# Designing a nanobody against a DUF5678 protein

The target was a DUF5678 domain-containing protein from a Planctomycetota bacterium, and the sequence used may be one domain of it. The site included its N-terminus, a strand running from valine to arginine, nearby helices and its C-terminal tail.

Target sequence: MISAEFRANRQNFPEAELEKYRGHWVAFRADGRSIIAHAATIEDLQQRLAEQSHKPDEVVVERVLDEDSCLGAEEL

Starting nanobody: QVQLVESGGGLVQTGDSLRLSCAASGRTDSILSMGWFRQAPGKERELVAAINFLNGYTYYADFAKGRFTISRDNAKNMLYLRMSSLKPEDTAVYYCAASRYSQLSDDPYDYDYWGQGTQVTVSS

The two are predicted to dock like this:
């Protein structure tokens, strides 16, 4: 389950750090303080998490959107 | 943009079964979890059940355990809620919701996309 701590830390997560992963999938720590893995595909990310012995419920996965290919911060 | 459309609601009797469906369309490739919420008049919207798209893990609220089953048809972009042994207390508008996060949440604010809802009314 997503925690209040995750919400707060994710909301304040630096954009410059996220920008490194544009178009990639990232795995955050469950508390949202850091990105612990990333990959170009969800399948590769799941493999890397398994290799690091991270269970799916120990992380929060999301895709970092590629804003250059869209019309803005929302589905634009 | 993601669109969610619920169907399958209606008027039923205590003890009946009903299956709700949610069709997802649009840019669904970033959705990693979905759930069903319900809201009865004068009450807050509450989680019924949710499913993690990466590992298939499901969560059920206590009132739903043993009576409701969430399931997903990946190929059709469909989410289902099979409800059995329905009670008058299950009367509510049921909403389909989708999140870009893989972990499940009982907080409506963690869901990025919402359907318009479908009414379920259970008579005594």
């Amino acid at each position: 389950m997503i925690s209040a701590e995750f919400r707060a830390n994710r909301q304040n997560f630096p954009e410059a750090e996220l920008e490194k992963y544009r178009g990639h999938w990232v795995a955050f720590r469950a508390d949202g303080r850091s990105i612990i893995a990333h990959a170009a595909t969800i399948e590769d990310l799941q493999q890397r998490l398994a290799e690091q012995s991270h269970k799916p419920d120990e992380v929060v996965v999301e895709r970092v959107l590629d804003e250059d290919s869209c019309l803005g911060a929302e589905e634009l | 943009q993601v669109q969610l459309v619920e169907s399958g609601g209606g008027l039923v009797q205590t003890g009946d079964s009903l299956r709700l469906s949610c069709a997802a369309s649009g840019r669904t490739d970033s959705i990693l979890s979905m759930g069903w919420f319900r809201q009865a008049p004068g009450k807050e919207r509450e989680l019924v059940a949710a499913i993690n798209f990466l590992n298939g893990y499901t969560y059920y609220a206590d009132f739903a355990k043993g009576r409701f089953t969430i399931s997903r048809d990946n190929a059709k972009n469909m989410l289902y809620l099979r409800m059995s042994s329905l009670k008058p207390e299950d009367t509510a508008v049921y909403y389909c919701a989708a999140s870009r996060y893989s972990q499940l949440s009982d907080d409506p604010y963690d869901y990025d996309y919402w359907g318009q809802g479908t009414q379920v009314t259970v008579s005594s």

All structures and binding effects described here were computed, not measured. Residues are numbered sequentially along each chain, not by an antibody scheme.

The nanobody's CDR3 loop began against the target's N-terminus, the helix bearing Arg7 and the Val59–Arg63 strand, with CDR1 and CDR2 alongside. Every swap was made in the nanobody and compared with the best version so far, called the working design.

## 1. Tyr101Glu/Asp110Glu

The CDR3 pair Tyr101Glu/Asp110Glu scored far below the starting design. Tyr101 had rested against target Ile2, Phe6, Val60 and Glu62, while Asp110 touched target Ile2 and formed a salt bridge with Arg7. The variant could not be placed reliably. An acid may be unwelcome on a largely nonpolar patch beside target Glu62, but either swap could have been responsible.

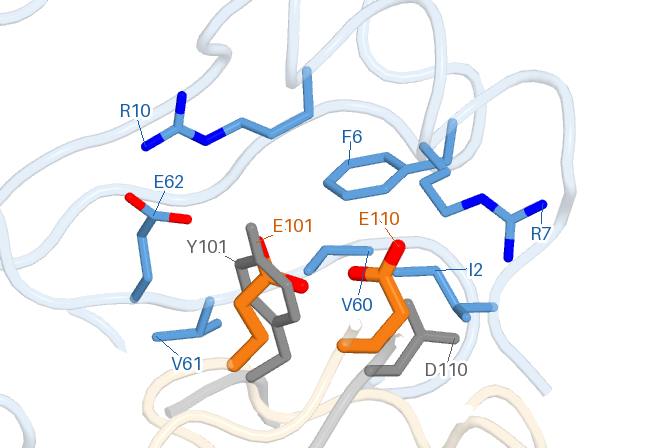
Tyr101Glu/Asp110Glu near target Ile2, Phe6, Arg7 and Glu62, with old side chains gray, new ones orange and target residues blue. The close-ups each come from a single predicted structure, whose polar contacts are dashed; a bond that most other predictions lack is treated as absent in the text.

## 2. Ser102Trp

Ser102Trp, in CDR3, was predicted to impair binding severely. Serine had lain against target Val61, hydrogen-bonding to its backbone through both main chain and side chain. With tryptophan, no dependable complex emerged. The bulky ring probably could not fit where the two backbones met.

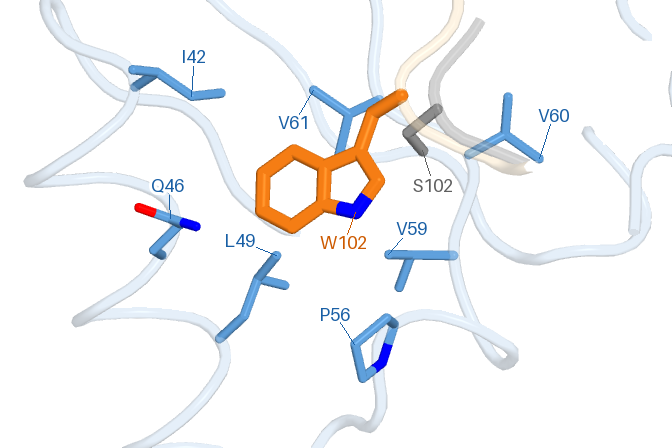
Ser102Trp with target Ile42, Val59, Val60 and Val61.

## 3. Tyr101Phe/Gln103Arg

Tyr101Phe/Gln103Arg came out far behind in the prediction. Phenylalanine kept the tyrosine's partners. Gln103, however, had hydrogen-bonded to the backbone of target Met1, Asp57 and Val59, and arginine lost both the bond and the packing with Val59. A new contact between binder Ser30 and target Arg63 did not compensate. The contacts pointed toward the glutamine as the costlier loss, though neither swap was tested alone.

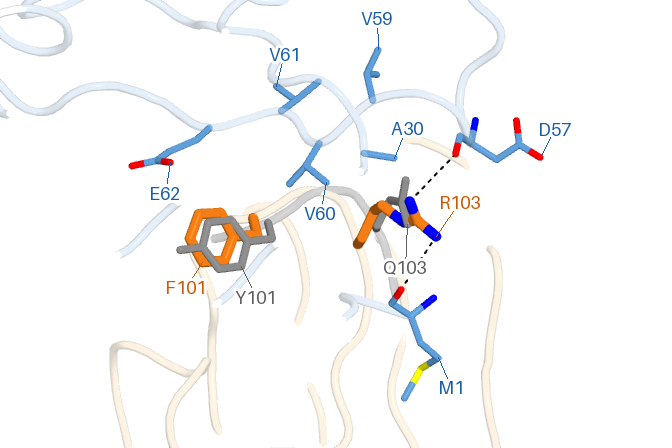
Tyr101Phe/Gln103Arg with target Met1, Asp57, Val59, Val60 and Glu62.

## 4. Tyr101Arg

Tyr101Arg scored about level with the working design, which stayed as it was. Arginine covered the same target residues as tyrosine and added a salt bridge to Glu62, but it also brought positive charge near target Arg10. Attraction and repulsion may have cancelled. An aromatic ring was evidently not required here.

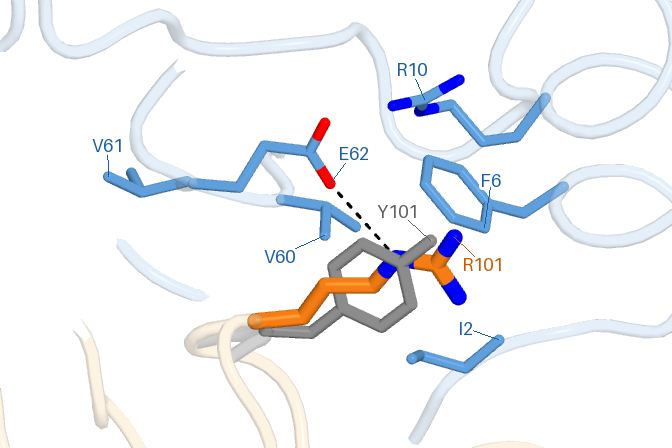
Tyr101Arg with target Ile2, Phe6, Arg10, Val60 and Glu62.

## 5. Ser102Arg

Ser102Arg was greatly inferior by the score. The serine's hydrogen bonds to target Val61 gave way to a complex too uncertain to interpret. Since flexible arginine fared as poorly as rigid tryptophan, the likely problem was size, the missing hydroxyl, or both.

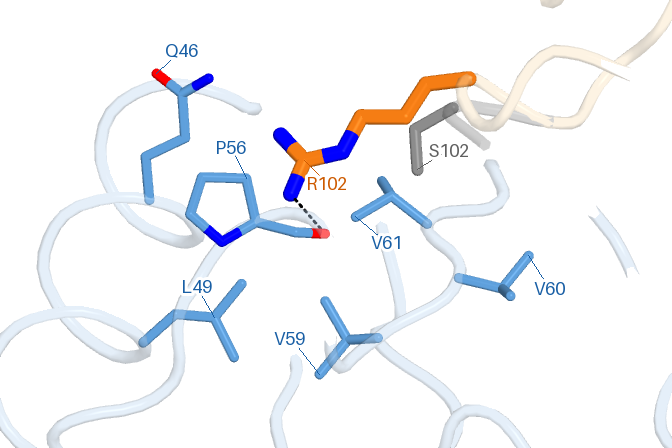
Ser102Arg with target Gln46, Val59, Val60 and Val61.

## 6. Tyr113Arg

Tyr113Arg, at the end of CDR3, was predicted to improve binding and became the working design. Tyrosine had made no lasting contact, whereas arginine lay against the target's last residue, Leu76. Elsewhere, binder Gln103 reached target Ile2, and binder Tyr109 met target Arg7 and hydrogen-bonded to Gln11. A long, positive side chain plausibly suited the acidic tail, although the gain may have come partly from the rest of the loop.

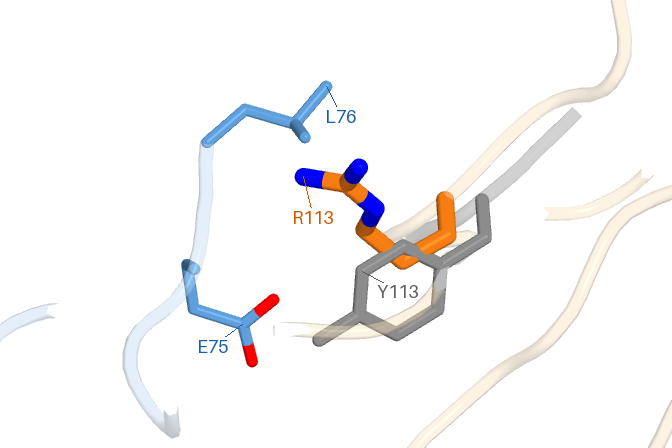
Tyr113Arg with target Glu75 and Leu76.

## 7. Asp112Trp

With Asp112Trp, the nanobody scored far below the working design. The CDR3 aspartate had sat near the like charge of target Glu75, and tryptophan only grazed Glu74. Binder Arg113 lost target Leu76, and binder Gln103 lost its packing with target Val59. Any relief from repulsion was apparently outweighed by disturbance of the loop.

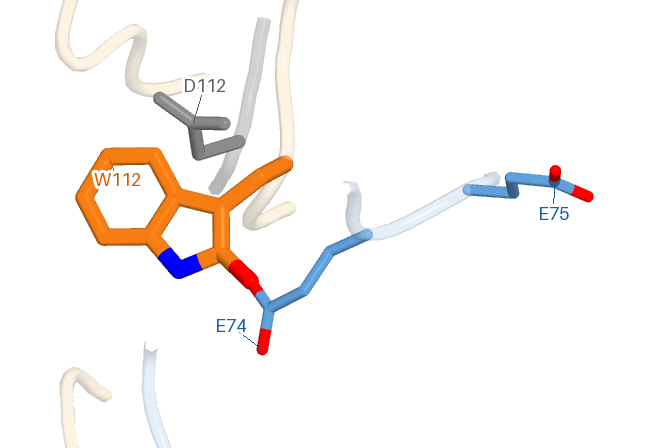
Asp112Trp with target Glu74 and Glu75.

## 8. Tyr59Leu/Asp110His

Tyr59Leu/Asp110His fell far behind in the prediction. Tyr59, in CDR2, had no regular partner, while Asp110 had paired with target Arg7. The variant had no trustworthy placement. Histidine could not supply the negative charge for that salt bridge, but the loss of Tyr59 may also have mattered.

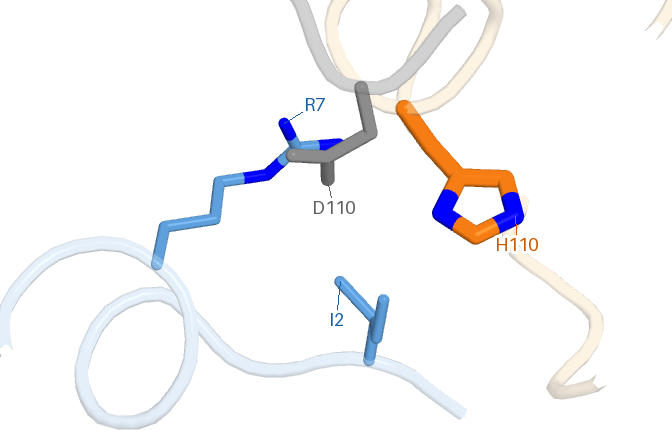
Asp110His with target Ile2 and Arg7.

## 9. Asp106Ser/Arg113Val

Asp106Ser/Arg113Val left predicted binding essentially unchanged and was not kept. In CDR3, Ser106 only brushed target Met1, which aspartate had contacted, and Val113 gave up target Leu76 for a faint touch of Glu74. Binder Tyr109 also lost its bond to target Gln11. These thinner contacts did not explain the tie, which cautioned against treating Arg113 as indispensable.

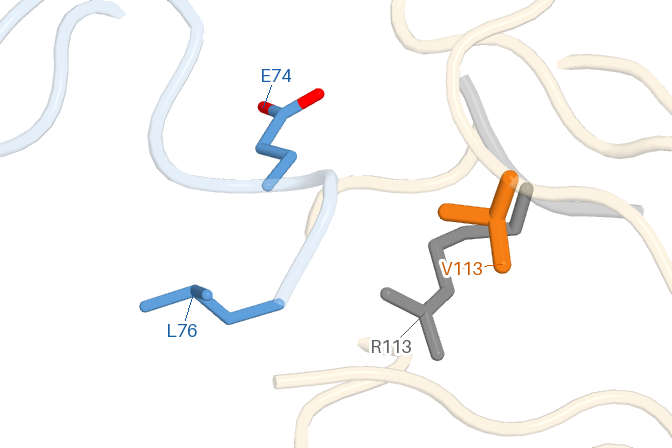
Arg113Val with target Glu74 and Leu76.

## 10. Tyr101Met/Ser102Pro

Tyr101Met/Ser102Pro was predicted to impair binding heavily. The original residues had covered the patch around target Phe6 and bonded to Val61; their replacements yielded no credible binding arrangement. Proline lacks both a backbone NH and a hydroxyl, making it the likelier cause, although methionine's share was unknown.

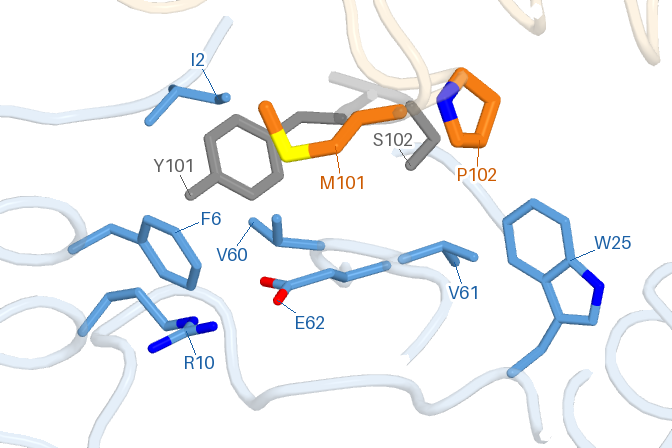
Tyr101Met/Ser102Pro with target Ile2, Phe6, Val60, Val61 and Glu62.

## 11. Tyr59Phe/Arg100Leu

Tyr59Phe/Arg100Leu proved far inferior by the score. Neither ring at position 59 engaged the target consistently. Arg100, in CDR3, had formed a salt bridge with target Glu75 despite lying near Arg10, whereas leucine merely skimmed target Val61 and Glu62. Binder Tyr109 and Gln103 also lost contacts. The arginine may have helped organize the loop, but its effect was not isolated.

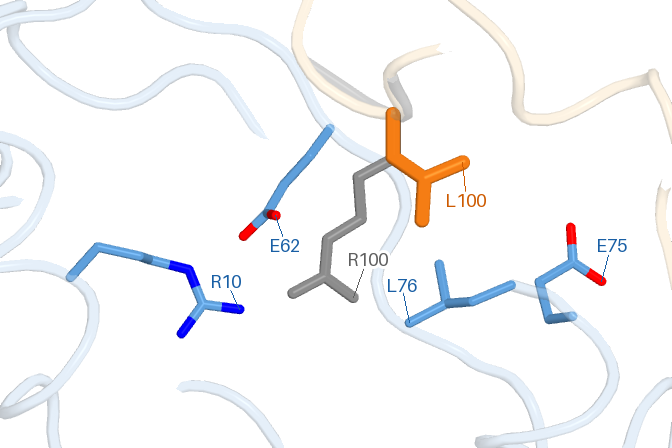
Arg100Leu with target Arg10, Glu62, Glu75 and Leu76.

## 12. Asp107Thr

Asp107Thr, in CDR3, came out ahead in the prediction and was carried forward. Threonine stayed against target Arg7 but gave up the aspartate's salt bridge, and binder Gln103 lost some packing with target Asp57 and Val59. The contacts alone did not account for the gain. With binder Asp110 already paired to target Arg7, a second acid may have added little.

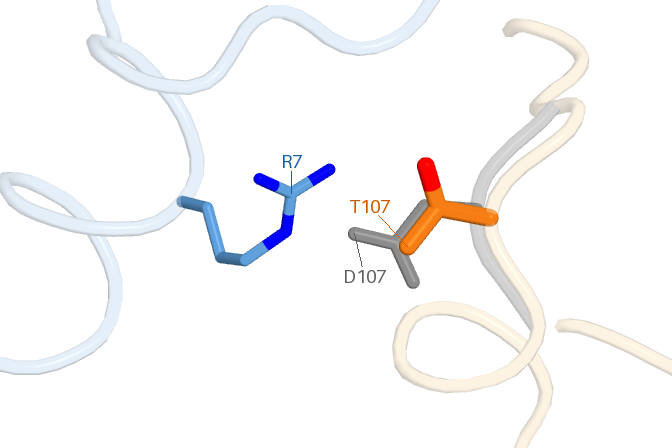
Asp107Thr with target Arg7.

## 13. Thr58Ile

Thr58Ile scored on a par with the working design and was set aside. Neither residue at this CDR2 position held a contact with the target, so the extra nonpolar surface presumably had nothing to bury itself against.

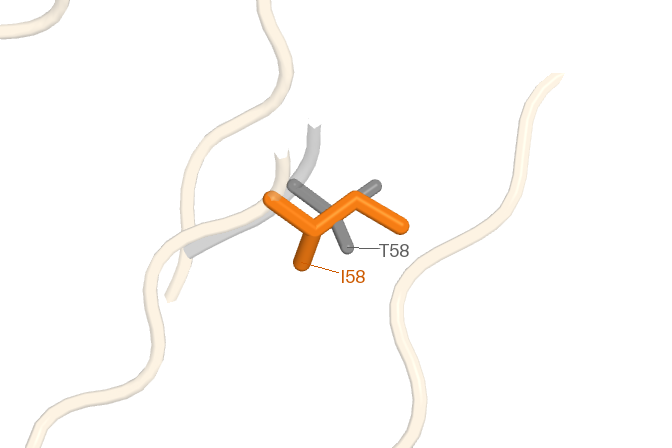
Thr58Ile, with no target residue close enough to be drawn.

## 14. Ser30Ala/Leu32Phe

The CDR1 pair Ser30Ala/Leu32Phe scored far below the working design. Alanine settled against target Arg63, which serine had only grazed. Leu32 had fitted against target Trp25 and Val61; phenylalanine kept Trp25 but traded Val61 for Ile42 and Glu62. The larger ring may have fitted this nonpolar spot poorly, though the serine's loss could also have contributed.

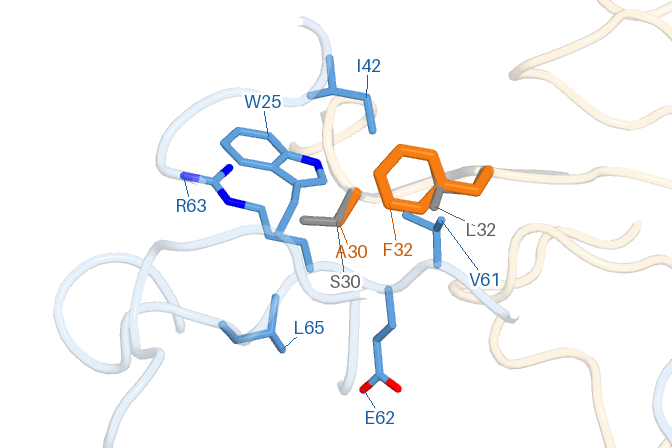
Ser30Ala/Leu32Phe with target Trp25, Ile42, Val61, Glu62 and Arg63.

## 15. Ile31Thr

Ile31Thr, also in CDR1, made no clear difference to predicted binding and was not retained. Isoleucine's marginal contact with target Leu76 disappeared, while binder Arg100 gained a salt bridge to target Glu62. The position seemed to contribute little directly.

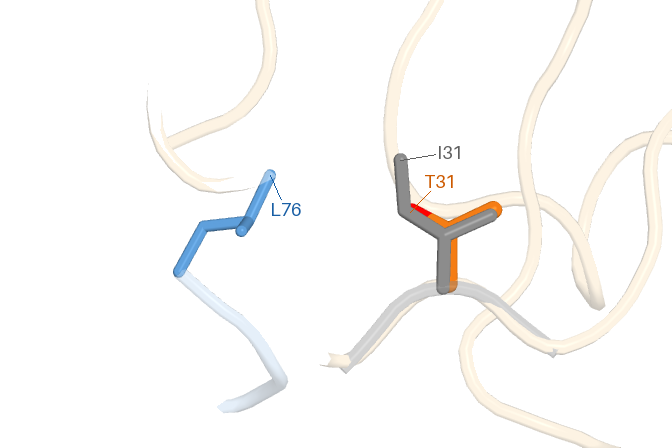
Ile31Thr with target Leu76.

## 16. Leu104Arg

Leu104Arg, in CDR3, was inferior by the score. Arginine preserved the main-chain hydrogen bond to target Ile2 and added a salt bridge to Asp57, while binder Tyr57 and Tyr59 gained contacts. However, binder Asp29 lost its salt bridge to target Arg63, and binder Gln103 its packing with target Met1. The new ion pair may have come at the cost of fit elsewhere.

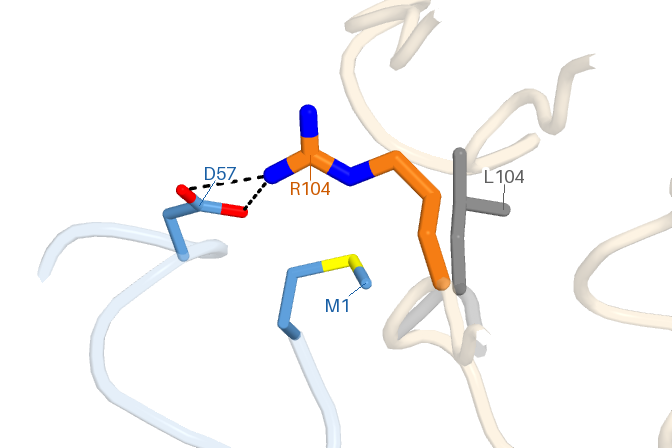
Leu104Arg with target Met1 and Asp57.

## 17. Leu104Pro/Asp106Tyr

Leu104Pro/Asp106Tyr was predicted to improve binding and became the working design. Proline kept the backbone bond to target Ile2, which it could accept through its carbonyl, and added contact with Met1. Tyr106 lay against target Met1 as aspartate had, and binder Tyr59 joined them, while binder Asp110 lost target Ile2. The rings plausibly gave the methionine a more nonpolar setting, and proline may have stiffened the loop, but the credit belonged to the pair.

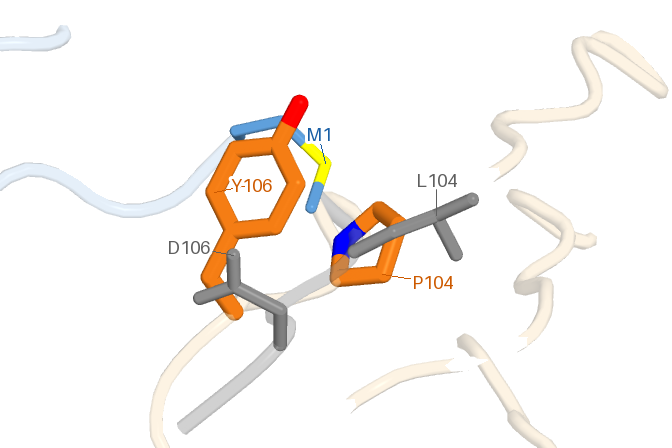
Leu104Pro/Asp106Tyr with target Met1.

## 18. Asn55His/Tyr101His

Asn55His/Tyr101His came out roughly even in the prediction, so the working design stood. His55, in CDR2, made firmer contact with target Pro56 than asparagine had. His101 lost target Ile2 but kept Phe6, Val60 and Glu62, gaining a hydrogen bond to the last. The gains and the loss may have balanced.

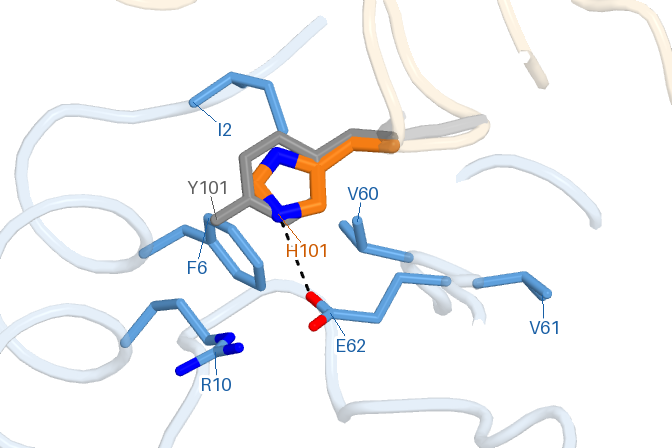
Tyr101His with target Ile2, Phe6, Val60 and Glu62.

## What the target wants from a binder

The best nanobody was design 17, carrying Leu104Pro/Asp106Tyr/Asp107Thr/Tyr113Arg. It scored far above the start, with a confidently modelled interface.

Final nanobody: QVQLVESGGGLVQTGDSLRLSCAASGRTDSILSMGWFRQAPGKERELVAAINFLNGYTYYADFAKGRFTISRDNAKNMLYLRMSSLKPEDTAVYYCAASRYSQPSYTPYDYDRWGQGTQVTVSS

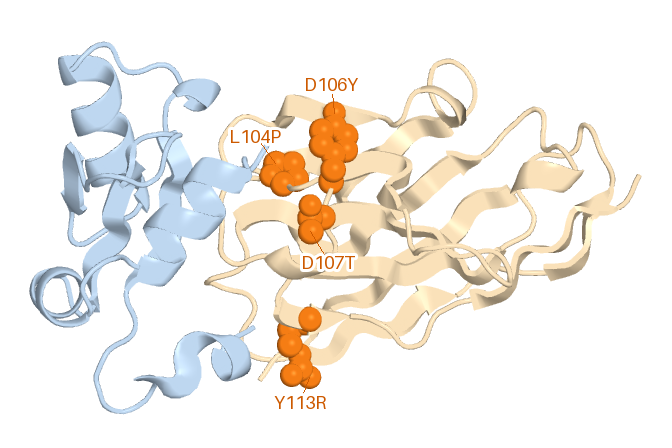
The final complex, with the target pale blue, the binder pale orange and side chains that differ from the start as orange spheres.

The predictions favored a CDR3 that bonded to the target's backbone: small Ser102 at target Val61, the Gln103 amide at target Met1, Asp57 and Val59, and the main chain of residue 104 at target Ile2. Binder position 101 covered the patch around target Phe6 and tolerated tyrosine, arginine or, in a paired swap, histidine, all able to offer both packing and a polar group.

Around this core, the predictions favored Pro104 and Tyr106 together at target Met1. Target Arg7 was best served by a salt bridge from binder Asp110 and a hydrogen bond from neutral Thr107. Binder Arg113 reached target Leu76, although a valine variant scored similarly. Binder Leu32 and Leu54 supplied nonpolar cover for target Val61, and binder Asp29 paired with target Arg63.

The predictions argued against bulk at binder position 102, arginine at 104 and tryptophan at 112. Replacing binder Leu32, Arg100, Gln103 or Asp110 also looked risky, on the weaker evidence of paired swaps. Adding a salt bridge was not enough to improve predicted binding, and the favored designs all preserved the backbone pairing.